# Shaping a minibinder against a HicA family toxin

The starting design is a 94-residue minibinder that lays its third and fourth helices against a type II toxin-antitoxin system HicA family toxin from Phreatobacter sp.

Target sequence: MGRAAKLMAAARSGSSLSFRDFEALLAACGFRLRATSGSHRLWKHEGSGVKLSVQSDGKDAKRYQIRQFLAIVDTHDLTLDER

Starting binder: MKNMTVKELKKEFIRLLRELDEVYGDGDRDDEEKIDEIEEKVKLGSEKEIRNLLAYISIYERLLKNGEPSISEMVSDLYTIIRDDAEEQARARQ

Predicted structure:
């Protein structure tokens, strides 16, 4: 099981993710960092055009943003990049 | 199944945004200014952009009922997205 699959499993289990790991998970799902605005980092999924604004809570990802990401993954049937 | 036009999608997004602000908002002036700008810019959005915004705000509707995030966090996130949508459209026309 690769790192991205482990991060996805951790996210779905409700585990905390570091912000770095959360952004790595976003990248693994086909999101790319598009812009920064203040403390917000705007990611875009190029295939669907879906955008996600994220920001850290200290070193951790905000829990609601992980839940939001998971909802987007399920709604748009996004998959991990297996390259 | 009933399909909505892009005009109807925009009206539904604005309706939901204002409903959430009415129920959960605290009258913060900066938030209200951002909401006004979001409403103005959504009128110029494409069908794809509005469908994505609707899906996005619907997630917030569920989250706000559980007490996290705050209405200000929702507004800030939406504001960031809609401004980028508008900028992206402007660059595409050049």
């Amino acid at each position: 099981m690769g790192r991205a699959a482990k991060l996805m499993a951790a996210a779905r289990s409700g585990s905390s993710l570091s912000f770095r790991d959360f952004e790595a998970l976003l990248a693994a799902c086909g999101f790319r960092l598009r812009a920064t605005s203040g403390s917000h980092r705007l990611w875009k999924h190029e295939g669907s055009g879906v955008k996600l604004s994220v920001q850290s809570d200290g070193k951790d990802a905000k829990r609601y943003q992980i839940r939001q990401f998971l909802a987007i993954v399920d709604t748009h049937d996004l998959t991990l990049d297996e390259r | 199944m009933k399909n909505m036009t892009v005009k109807e999608l925009k009206k539904e997004f604005i309706r939901l945004l204002r409903e959430l602000d009415e129920v959960y908002g605290d009258g913060d002036r900066d938030d209200e200014e951002k909401i006004d700008e979001i409403e103005e810019k959504v009128k110029l959005g494409s069908e794809k952009e509005i469908r994505n915004l609707l899906a996005y705000i619907s997630i917030y509707e569920r989250l706000l009922k559980n007490g996290e995030p705050s209405i200000s966090e929702m507004v800030s996130d939406l504001y960031t997205i809609i401004r980028d949508d508008a900028e992206e459209q402007a660059r595409a026309r050049q």

Binder helix 3 rests mainly on the target helix bearing Y64, Q68 and A71. Helix 4 crosses the target's strands, with acidic side chains facing target R34, K44 and K51. All structures and binding effects here are computed, and only experiments could confirm them.

Each round makes one or more swaps in the template, the best design so far, and is judged against it.

## 1. D77I

Binder D77, in helix 4, hydrogen-bonds to target H40 and Y64 and touches S53. What happens with a branched, nonpolar side chain here?

Predicted affinity is about the same, and the template stays. Isoleucine only grazes target S53, Y64 and Q65. Binder Y56 gains a hydrogen bond to the target K51 backbone, which may offset the lost bonds.

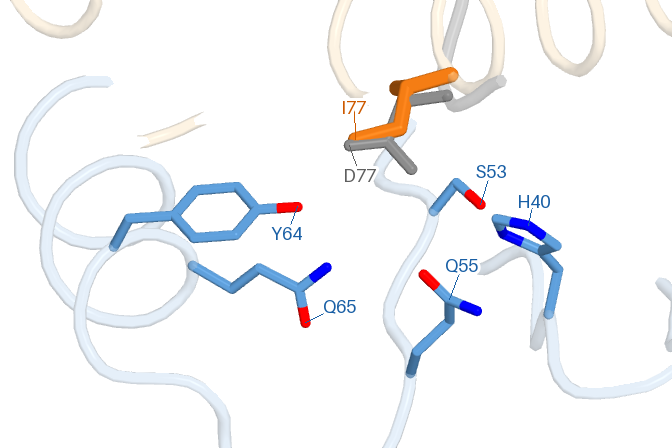
D77I near target H40, S53 and Y64, with the old side chain gray, the new one orange and target residues blue. Throughout, dashed lines are the polar contacts of just the one model drawn; the text follows the consensus of the predictions, so the two can differ.

## 2. I81R

Binder I81, in helix 4, lies against target K51. How does arginine fare in its place?

Predicted affinity decreases sharply, and the swap is dropped. The complex cannot be modelled reliably, so there are no new contacts to read. A positive charge beside the target lysine is plausibly repelled.

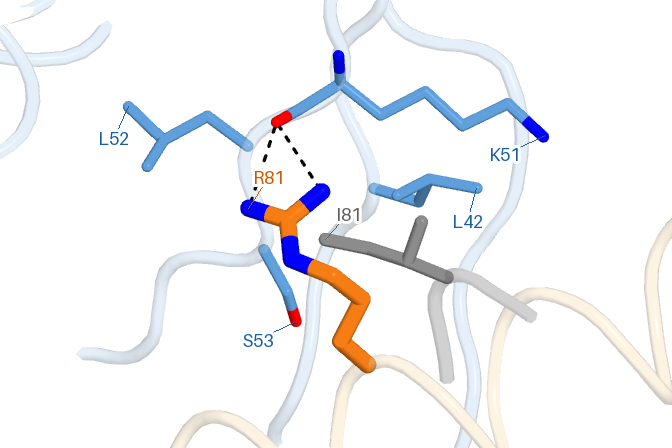
I81R with target L42, K51, L52 and S53.

## 3. E68Q+D84P

Binder loop residue E68 grazes target Y64. D84, in helix 4, touches target L42 and forms salt bridges with R34 and K51. What follows when both acids are replaced?

The pair is predicted to destabilize the complex severely and is discarded. Binder Q68 makes no lasting contact, and P84 only brushes target K51. Proline removes the salt bridges and tends to disrupt helices, making it the likelier cause, though the swaps are not separated.

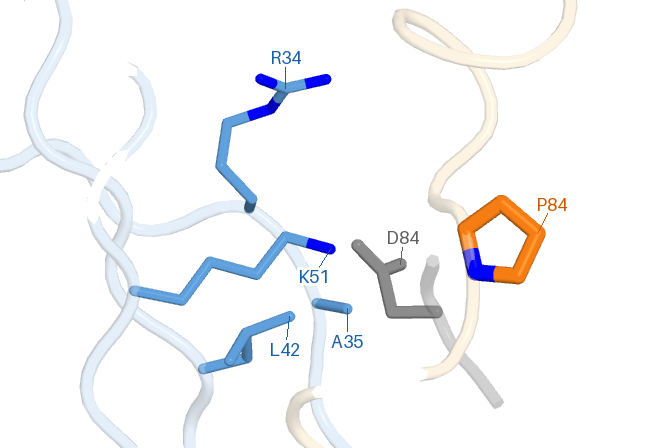
D84P with target R34, L42 and K51.

## 4. D84S

Binder D84 pairs with target R34 and K51. What does a small, neutral hydroxyl side chain do there?

It is predicted to impair binding, so aspartate stays. Serine hydrogen-bonds to target K51 but loses R34 and L42. A neutral hydrogen bond seems a poor substitute for a negative charge between basic residues.

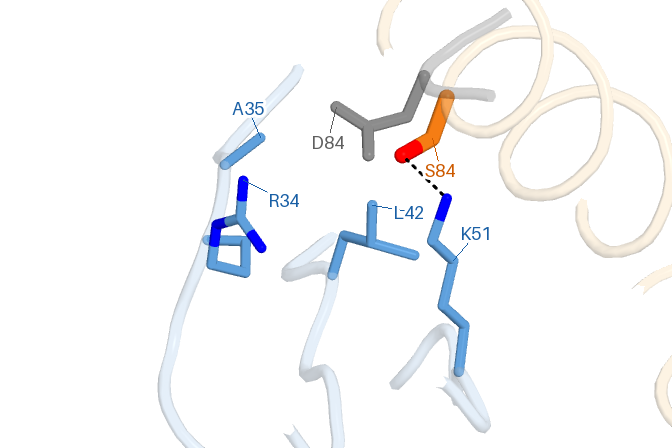
D84S with target R34, L42 and K51.

## 5. Y56Q

Binder Y56, in helix 3, rests against target L52 and Q68 and hydrogen-bonds to the latter. What comes of exchanging the ring for an amide?

Predicted affinity increases, and this becomes the template. Glutamine keeps the bond to target Q68 and adds one to the K51 backbone, although binder D77 loses its bond to target H40. A slim, flexible amide probably suits this spot by linking the target's strand and helix.

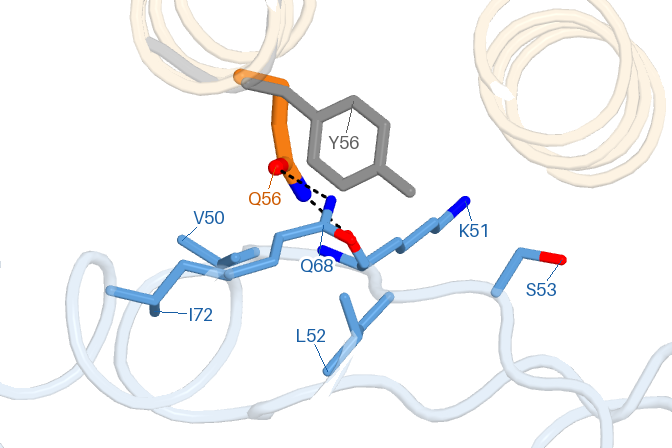
Y56Q with target K51, L52 and Q68.

## 6. D28S+D77E

Binder D28 sits in a loop with no regular target contact. D77 now touches target S53 and hydrogen-bonds to Y64. How do serine and a longer acid compare?

Together they are predicted to stabilize the complex, and both are carried forward. Binder S28 stays off the target, while E77 keeps the old contacts, lies against target Y64 and also hydrogen-bonds to Q65. The extra reach is the likely benefit, but a contribution from S28 cannot be excluded.

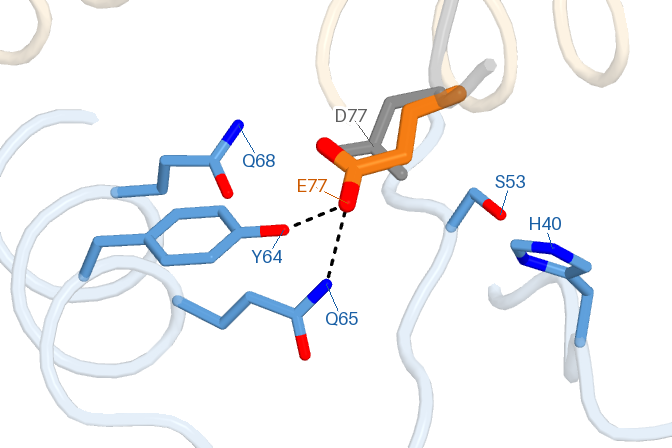
D77E with target S53, Y64 and Q65.

## 7. E77L

Binder E77 touches target S53 and hydrogen-bonds to Y64 and Q65. What is the effect of leucine?

The swap is predicted to be very harmful and is rejected. Leucine still touches target S53 and Y64 but cannot make those hydrogen bonds, which probably explains the loss. Isoleucine was tolerated in round 1, but it replaced the shorter aspartate in a template that still had Y56.

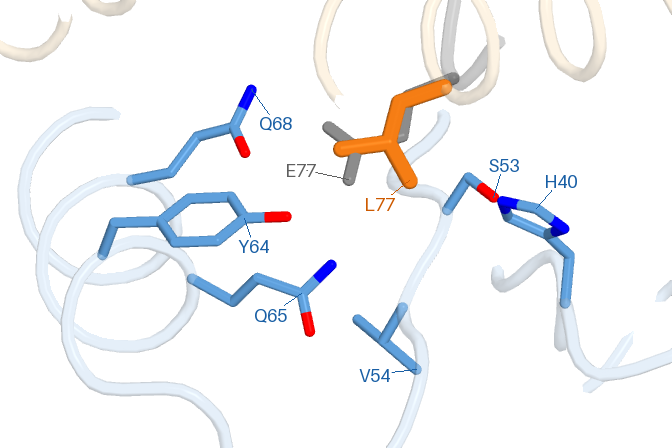
E77L with target S53, Y64 and Q65.

## 8. T80I

Binder T80, in helix 4, contacts target L42 and S53. What if it becomes larger and nonpolar?

T80I is predicted to improve binding and joins the template. Isoleucine lies against target H40 and L42, and likely covers that ring and aliphatic side chain better. Elsewhere, binder I59 reaches target I72 and binder R83 hydrogen-bonds to target S37.

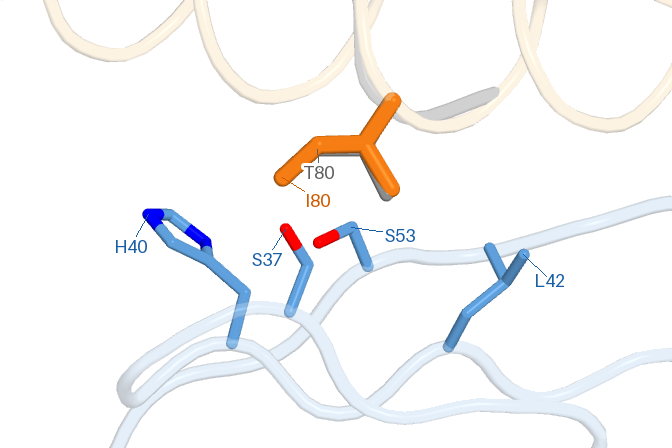
T80I with target H40, L42 and S53.

## 9. E73Q+R83S

In binder helix 4, E73 forms a salt bridge with target K62 and touches Y64, while R83 bonds to target S37. What happens when both lose their charge?

Predicted affinity hardly moves, so the template is unchanged. Binder S83 leaves the interface, but Q73 hydrogen-bonds to target Q55 and Y64, perhaps making up for the salt bridge.

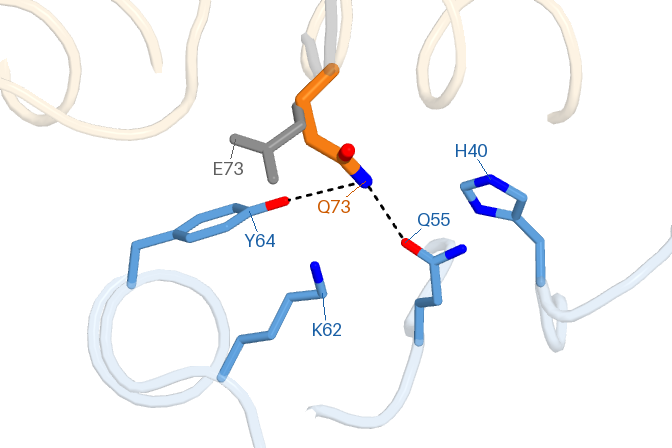
E73Q with target Q55, K62 and Y64.

## 10. D26E+E77D

Binder D26 is a loop residue clear of the target, and E77 bonds to target Y64 and Q65. What results from lengthening one acid and shortening the other?

Predicted affinity decreases, and neither swap is kept. Binder E26 makes no contact, while D77 still bonds to target Y64 but no longer to Q65. This mirrors round 6 and suggests that length matters at 77, although each comparison includes a second swap.

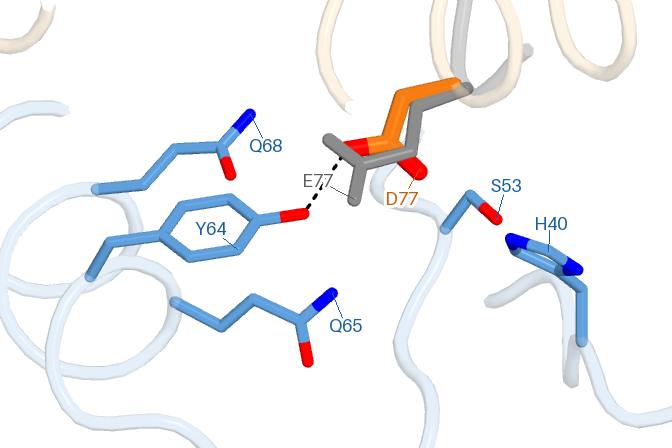
E77D with target S53, Y64 and Q65.

## 11. P69A

Binder P69, in the loop between helices 3 and 4, leans on target Y64. How does alanine compare?

The swap is predicted to be harmful, and proline remains. Alanine still touches target Y64, but helix 3 contacts shift, with losses at target S48, Q68 and I72. Proline's rigidity may help position that helix.

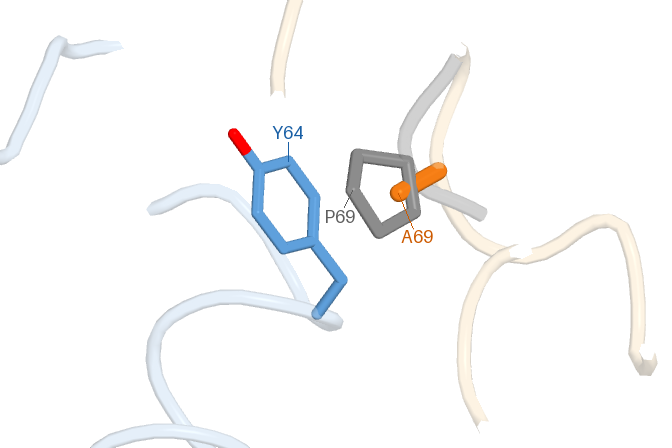
P69A with target Y64.

## 12. R62V+R91H

Binder R62, in helix 3, skims target A71, and R91, in helix 4, lies near the like-charged target R34. What does replacing both arginines do?

The pair is predicted to be harmless but no help, and is not adopted. Neither new residue holds a target contact. Any repulsion relieved may be minor, or offset by binder I59 losing target I72.

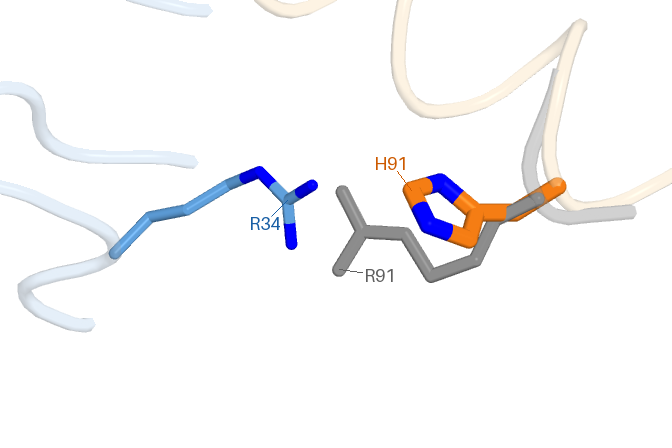
R91H with target R34.

## 13. L63A+E73D

Binder L63, in helix 3, touches target Q68, while E73 pairs with target K62 and lies against Y64. What if both are shortened?

The combination is predicted to impair binding and is set aside. Binder A63 touches target Y64 instead, D73 only skims Q55, K62 and Y64, and binder Q56 loses its bond to target Q68. Reduced reach may be responsible, but the cost cannot be assigned to either swap.

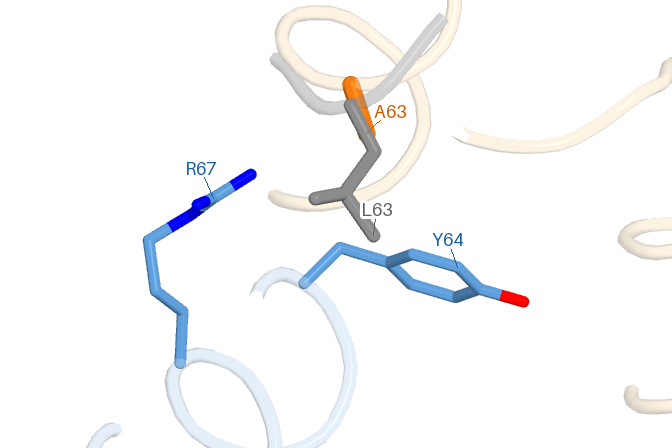
L63A with target Y64 and R67, the old binder laid onto the new pose.

## 14. P69V+D84L

Binder P69 rests on target Y64, and D84 bridges target R34 and K51. How do aliphatic replacements fare at both sites?

Predicted affinity decreases steeply, and the template stands. Valine still touches target Y64, while leucine meets A35, S37 and L42 without salt bridges. Binder E73 also loses its pairing with target K62. Given rounds 4 and 11, both swaps may contribute.

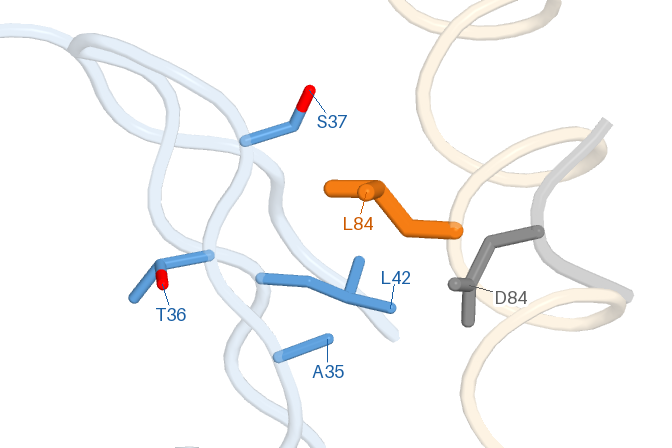
D84L with target A35, S37 and L42, the old binder laid onto the new pose.

## 15. I81M

Binder I81 lies along target K51. What changes with a longer, flexible, uncharged side chain?

Predicted binding is essentially unchanged, so isoleucine stays. Methionine touches target K51 and also L52. Alongside round 2, this suggests that the site accepts different nonpolar shapes more readily than a positive charge.

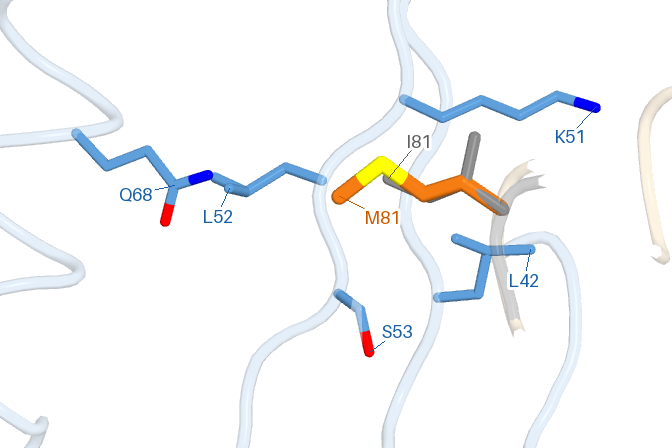
I81M with target K51 and L52.

## 16. R83I

Binder R83 hydrogen-bonds to target S37. What is the result of putting isoleucine there?

The swap is predicted to be harmless, with no gain, and is not kept. Isoleucine makes no lasting target contact. As round 9 hinted, the bond to target S37 appears dispensable.

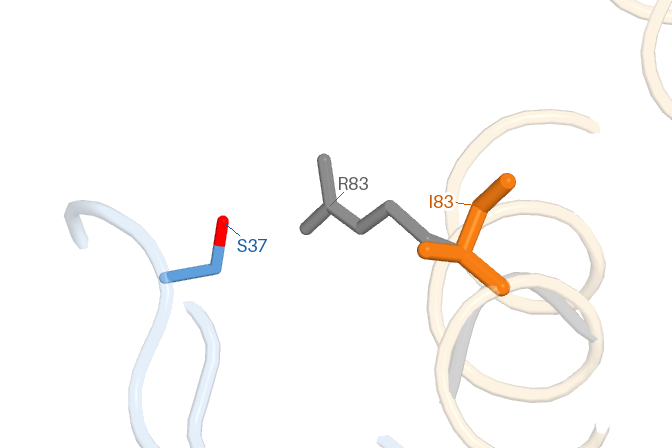
R83I with target S37.

## What this target wants

The best design is the template from round 8, carrying D28S+Y56Q+D77E+T80I. Its predicted binding is much better than that of the start, and its interface is modelled with confidence.

Final binder: MKNMTVKELKKEFIRLLRELDEVYGDGSRDDEEKIDEIEEKVKLGSEKEIRNLLAQISIYERLLKNGEPSISEMVSELYIIIRDDAEEQARARQ

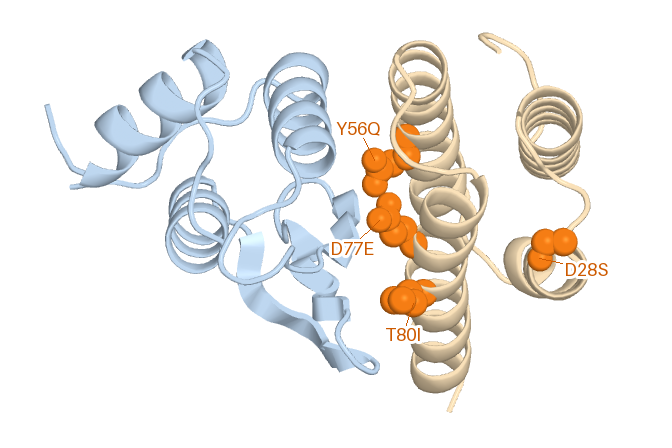
The whole final complex, with the target pale blue, the binder pale orange and side chains that differ from the start as orange spheres.

The predictions favor a binder whose helix 4 presents acids to the target's basic patch. Aspartate at 84 pairs with target R34 and K51, flanked by binder D85 and E88, which were never varied. Glutamate is favored at 77, where it reaches target Y64 and Q65. Between 77 and 84, nonpolar side chains fit: isoleucine at 80 against target H40 and L42, and isoleucine or methionine at 81 along target K51.

In helix 3, the predictions favor glutamine at 56, linking the target's K51 backbone and Q68, with proline at 69 in the following loop against target Y64. Binder positions 62, 83 and 91 look permissive, and 73 appears to accept glutamine as well as glutamate.

The changes predicted to be worth avoiding are arginine at 81, loss of the acid at 84, leucine or a shorter acid in place of E77, replacement of P69, and shortening 63 and 73 together.